A tyrosine, displayed on a strand and touched by neighbouring binder helices, was the landmark of this site on HigB, an mRNA interferase from Shigella flexneri. Its partner was a 91-residue minibinder. Every structure and binding outcome here was predicted, and none was measured.

Target sequence: MHLITQKALKDAAEKYPQHKTELVALGNTIAKGYFKKPESLKAVFPSLDNFKYLDKHYVFNVGGNELRVVAMVFFESQKCYIREVMTHKEYDFFTAVHRTKGKK

Starting binder: MESIDELLRRRQGISYEEYLALKNEFEKLLDKAERKLKEGTLTDKEFDELYNASKKIFGVDADNEAEDPQFEKDQMELLIRLGDAEDKYNQ

Here is the predicted structure of the unmutated complex.
């Protein structure tokens, strides 16, 4: 799957060096894999969740529950756009914000 | 990375006019980046500006986007160009 951008995860690894190995592994697994459907991606990342307030958005847990990587995933084109890397506090705020907007 | 205040501002959605202005800004940065990649002169700072501009247009909720039948195609085309630009930048 085409990871866009690798720099997003590199910058996160510099900001959270205690999670660097897991962030690098996340990026490598996505970049090297072909994932036909969300179920294929969840088979490799069992903690993967849909972000229910935004279409095509998925959430990866990194560092147990310390970080959330929010991405847009386009399975037909095999594109993964890294939108944000957040602490769980920032992610809770992000979900609360988008809950008030509603779903598409 | 964006602050919590910036995330709050973005989560409310934007008008289609605001989206087009942000898209135009991103396209200008992308055109510049593609040209500078051919010359071998693109800097880390310029790539960061491009990526940060992309965050303003991808995954946003633009009001009345259903009235633009090209919205999804335009976003995918720009996303492909961004990915190709980073691939070249990392070479």
């Amino acid at each position: 799957m085409h990871l866009i951008t690798q720099k997003a995860l590199k910058d996160a690894a510099e900001k959270y060096p205690q999670h660097k190995t897991e962030l690098v592994a996340l990026g490598n697994t996505i970049a090297k894999g072909y994932f036909k459907k969300p179920e294929s991606l969840k088979a490799v990342f069992p903690s993967l969740d849909n972000f229910k307030y935004l279409d095509k958005h998925y959430v990866f847990n990194v560092g147990g529950n310390e970080l959330r990587v929010v991405a847009m995933v386009f399975f037909e084109s095999q594109k993964c756009y890294i939108r944000e890397v957040m602490t769980h506090k920032e992610y809770d705020f992000f979900t609360a914000v988008h809950r008030t907007k509603g779903k598409k | 990375m964006e602050s919590i205040d910036e995330l709050l501002r973005r989560r409310q959605g934007i008008s289609y006019e605001e989206y087009l202005a942000l898209k135009n800004e991103f396209e200008k940065l992308l055109d510049k980046a593609e040209r500078k990649l051919k010359e071998g002169t693109l800097t880390d700072k310029e790539f960061d500006e491009l990526y940060n501009a992309s965050k303003k247009i991808f995954g946003v909720d633009a009001d009345n986007e259903a009235e633009d039948p090209q919205f999804e195609k335009d976003q995918m085309e720009l996303l492909i160009r961004l990915g190709d630009a980073e691939d070249k930048y990392n070479q």

That tyrosine, target Y81, met Y51, S54, K55 and F58 from the binder's third helix and L79 from its fourth. Binder E86 hydrogen-bonded to the backbone of target Q6 and K7, and binder D48 formed a salt bridge with the same K7. The binder's first helix laid I4 and L8 against the target helix carrying E90, F93 and V97.

The first mutant, E86->Y in the fourth helix, was a far poorer predicted binder than the starting design. The glutamate had rested against target T5 and Q6 while bonding to the backbone at the start of a helix, where a carboxylate is well suited to exposed amides. Tyrosine probably could not cap that helix, and no reliable binding pose emerged.

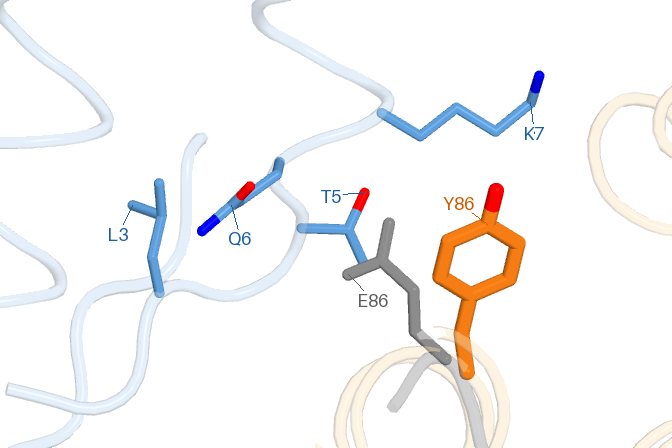
E86->Y beside target L3, T5, Q6 and K7, with the old side chain in gray, the new one in orange and target residues in blue. Each close-up shows one of several predicted models, with close polar atoms joined by dashes; only those that persist from model to model count as bonds in the text.

Combining E2->L, Q12->E and M76->I was predicted to weaken binding severely. Binder E2 had sat near the like-charged target E84, Q12 had grazed target K101, and M76 had leaned on target F74 and S77. Whatever was gained by removing the repulsion, the complex could no longer be modelled with confidence, and no single mutation could be blamed.

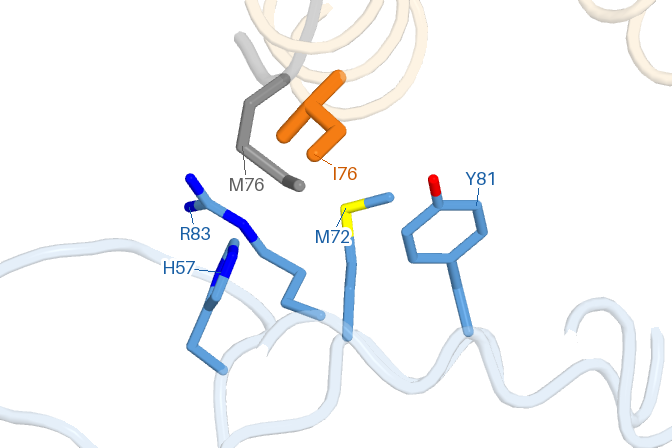
M76->I with target H57, M72, Y81 and R83, the old binder superposed on the new pose.

R11->M, I80->A and E86->N together also came out far behind in the prediction. Binder R11 had lain against target V97 and H98, and binder I80 against target K79, but the mutant had no dependable placement. Losing the E86 carboxylate again was a plausible cause, although the other mutations may have contributed.

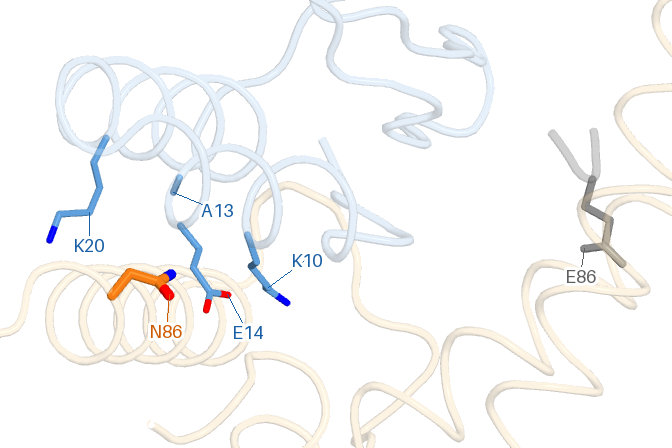
E86->N with target K10, A13, E14 and K20, the old binder overlaid on the new pose.

E65->M, in the loop between the third and fourth helices, outperformed the starting design in silico and became the running best. Neither side chain held a steady contact with the target, so the local contacts did not explain the gain. The pose shifted, however: binder Y51 left target Y81 and the I82 backbone and settled against K7, while binder N90 gained a hydrogen bond to target Q6.

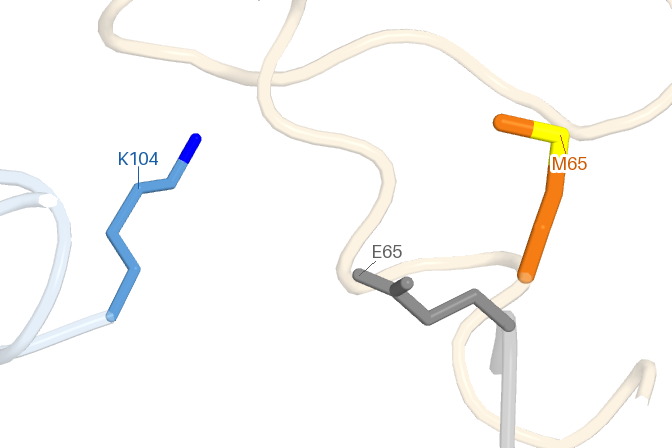
E65->M shown with target K104.

On that background, I80->W in the fourth helix was predicted to be damaging. Isoleucine had packed against target K79, whereas tryptophan only brushed K79 and H2. The binder moved, bringing its first helix against target G102 and K103 but losing the hydrogen bonds from its G59 backbone to target R83 and from its D87 to target H2. The ring was perhaps too bulky for the previous arrangement.

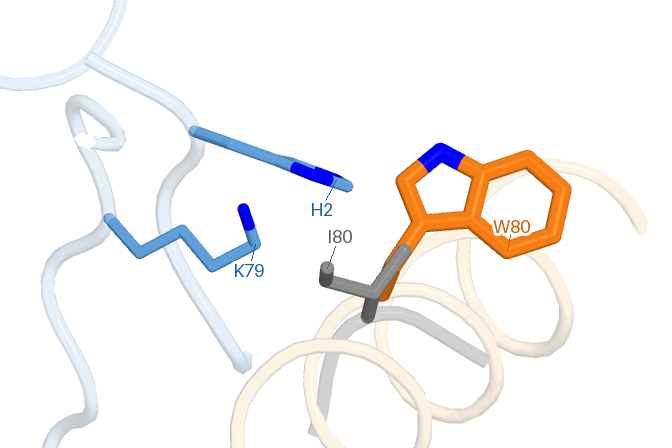
I80->W beside target H2 and K79.

S54->W, in the third helix, underperformed the running best by a wide margin in silico. The serine had made only glancing contact with target Y81, yet with tryptophan the binder found no convincing pose. The likely reading was that the helix ran too close to the target here to admit a large side chain.

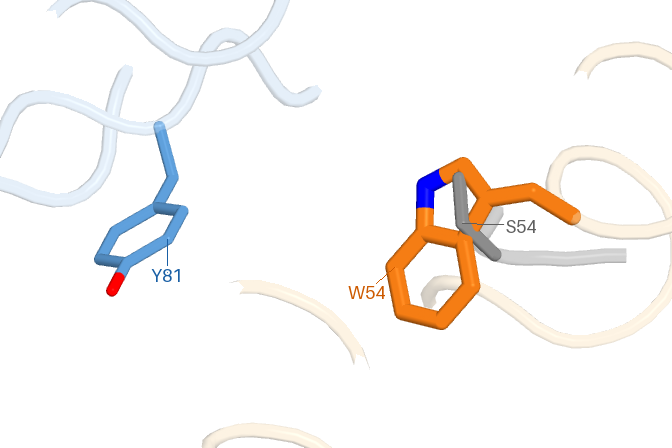
S54->W next to target Y81.

The mutant carrying Q12->W, D48->R and K55->I was a much poorer predicted binder, and its placement was uncertain. In the running best, Q12 had no steady partner, K55 skimmed target Y81, and D48 paired with target K7. Putting a positive charge opposite that lysine was the obvious suspect, though it was never tested alone.

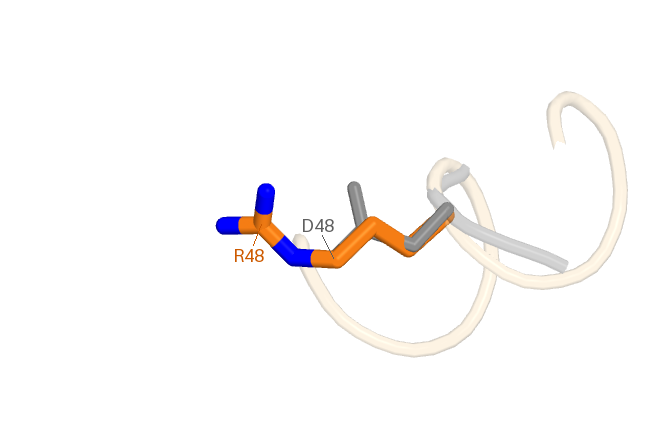
D48->R, with the old binder superposed on the new pose and no target residue near enough to draw.

M1->Y, R11->V and N90->E were jointly predicted to be very damaging. Some new contacts looked reasonable: binder V11 nestled against target F94, V97 and H98, where arginine had touched the target only lightly, and binder E90 traded the hydrogen bond to target Q6 for a salt bridge with K10. But binder M1 had packed against target M86 and E90, and tyrosine held no lasting contact there. That loss may have mattered, although the contacts hardly accounted for so large a drop.

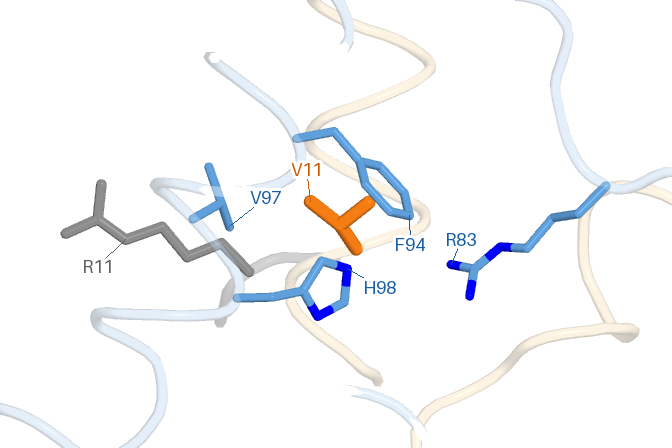
R11->V among target R83, F94, V97 and H98, the old binder overlaid on the new pose.

M1->K on its own came out behind in the prediction. Like tyrosine, lysine gave up the contact with target M86 and E90. Binder L8 gained packing against target F93 and V97, but binder E2 now sat near the like-charged target E90. Both replacements of M1 suggested that covering this patch was worth something.

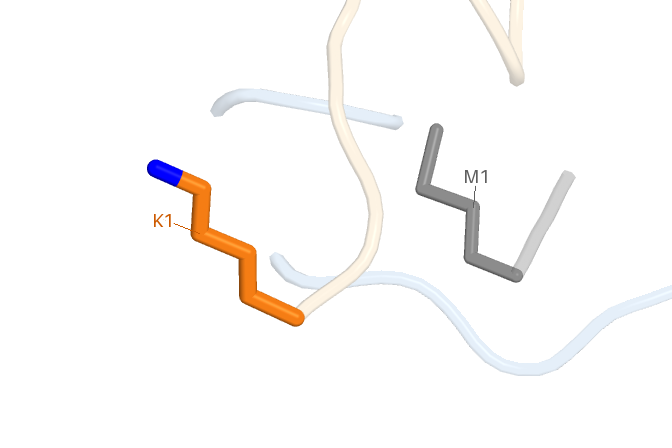
M1->K, with the old binder superposed on the new pose and no target residue within drawing range.

K38->E, G59->N and D68->Y together were predicted to strengthen binding, and all were carried forward with M65. Binder positions 38 and 68 had no stable contact before or after. N59, in the third helix, kept glycine's backbone hydrogen bond to target R83, packed against that arginine and added a hydrogen bond to target Y81. Binder D61 also gained a salt bridge with R83, and binder R11 engaged target H98. The asparagine was the likeliest contributor, but its share was not isolated.

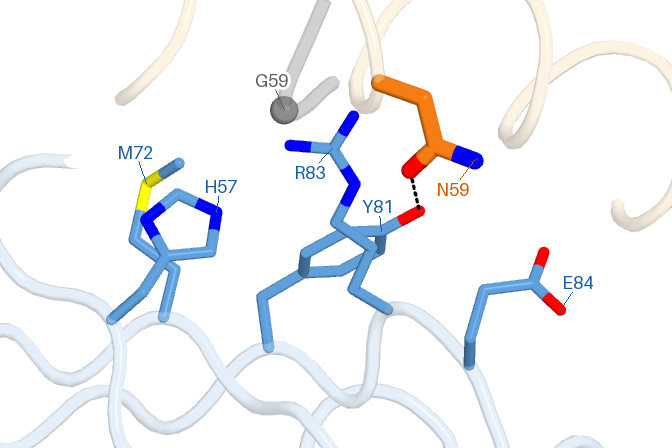
G59->N among target H57, M72, Y81, R83 and E84.

K56->R, in the third helix, was predicted to be tolerated, finishing about level with the running best, and was not kept. Neither residue engaged the target steadily, and the charge was conserved. Small changes elsewhere may have cancelled: binder N59 gained a hydrogen bond to target R83, while binder I4 and L7 slipped off target F93 and binder R11 lost its bond to target H98.

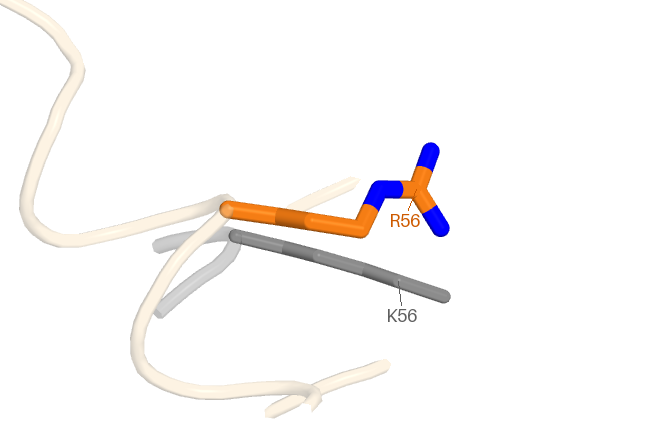
K56->R, with no target residue close enough to show.

E86->H fell far behind the running best in the prediction. The glutamate had still been bonding to the backbone of target Q6 and K7, and with histidine no trustworthy pose remained. Like tyrosine and asparagine, histidine lacks the negative charge that presumably suited the start of this target helix.

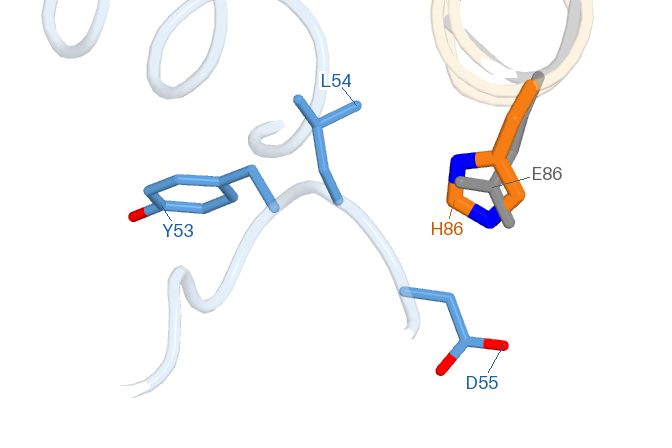
E86->H with target Y53, L54 and D55, the old binder overlaid on the new pose.

N59->D gave a poorer predicted binder. Aspartate formed a salt bridge with target R83, but surrendered the hydrogen bond to target Y81 along with the backbone bond and packing at R83. Binder R11 also moved from target H98 to T100. Since binder D61 already paired with R83, another charge probably offered less than the neutral amide had.

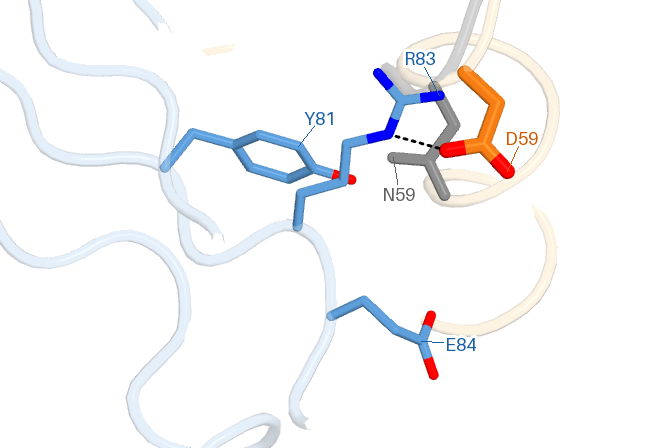
N59->D beside target Y81, R83 and E84.

S3->W, in the first helix, came out slightly ahead in the prediction and was kept. Serine had made no steady contact, whereas tryptophan spread over target E84, M86 and E90, much the same patch that the M1 replacements had vacated. A broad ring can cover both a methionine and the aliphatic stems of glutamates. Binder R11 lost its hold on target H98 and its backbone bond to target K101, which may have limited the gain.

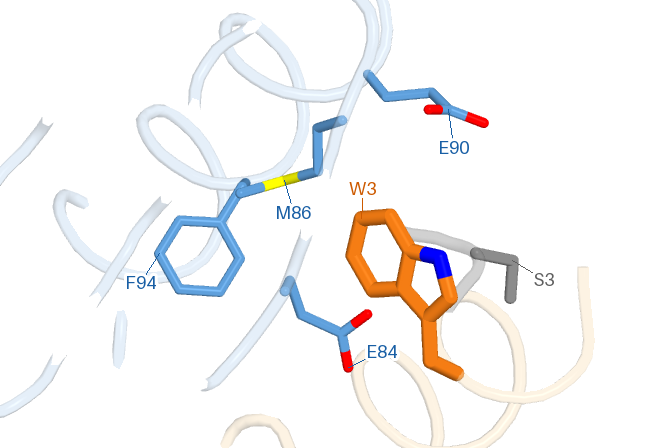
S3->W with target E84, M86, E90 and F94, the old binder superposed on the new pose.

That mutant was the best overall. It carried S3->W, K38->E, G59->N, E65->M and D68->Y, and was a far better predicted binder than the starting design, with a confidently modelled interface.

Final binder: MEWIDELLRRRQGISYEEYLALKNEFEKLLDKAERKLEEGTLTDKEFDELYNASKKIFNVDADNMAEYPQFEKDQMELLIRLGDAEDKYNQ

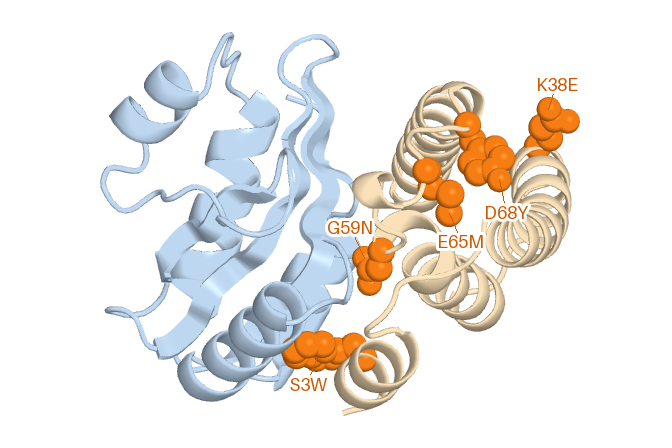
The whole final complex, with the target in pale blue, the binder in pale orange and the side chains that differ from the start as orange spheres.

The predictions most clearly favored glutamate at binder position 86, facing the backbone of target Q6 and K7, and probably an acid at 48 for the K7 side chain. Around target Y81 and R83, they preferred a neutral amide to an acid at binder 59, with D61 supplying the charge. Binder Y51, F58, M76, L79 and L82 provided aromatic and aliphatic packing in the final model, though none was varied alone. On the first helix, the favored design placed W3 over target M86, and I4, L7 and L8 around target F93. Methionine at binder 65 was favored for reasons the contacts left open. The predictions argued against tryptophan at binder 54 or 80, lysine at 1 and, less certainly, a charge reversal at 48, and every mutant that replaced E86 fared far worse.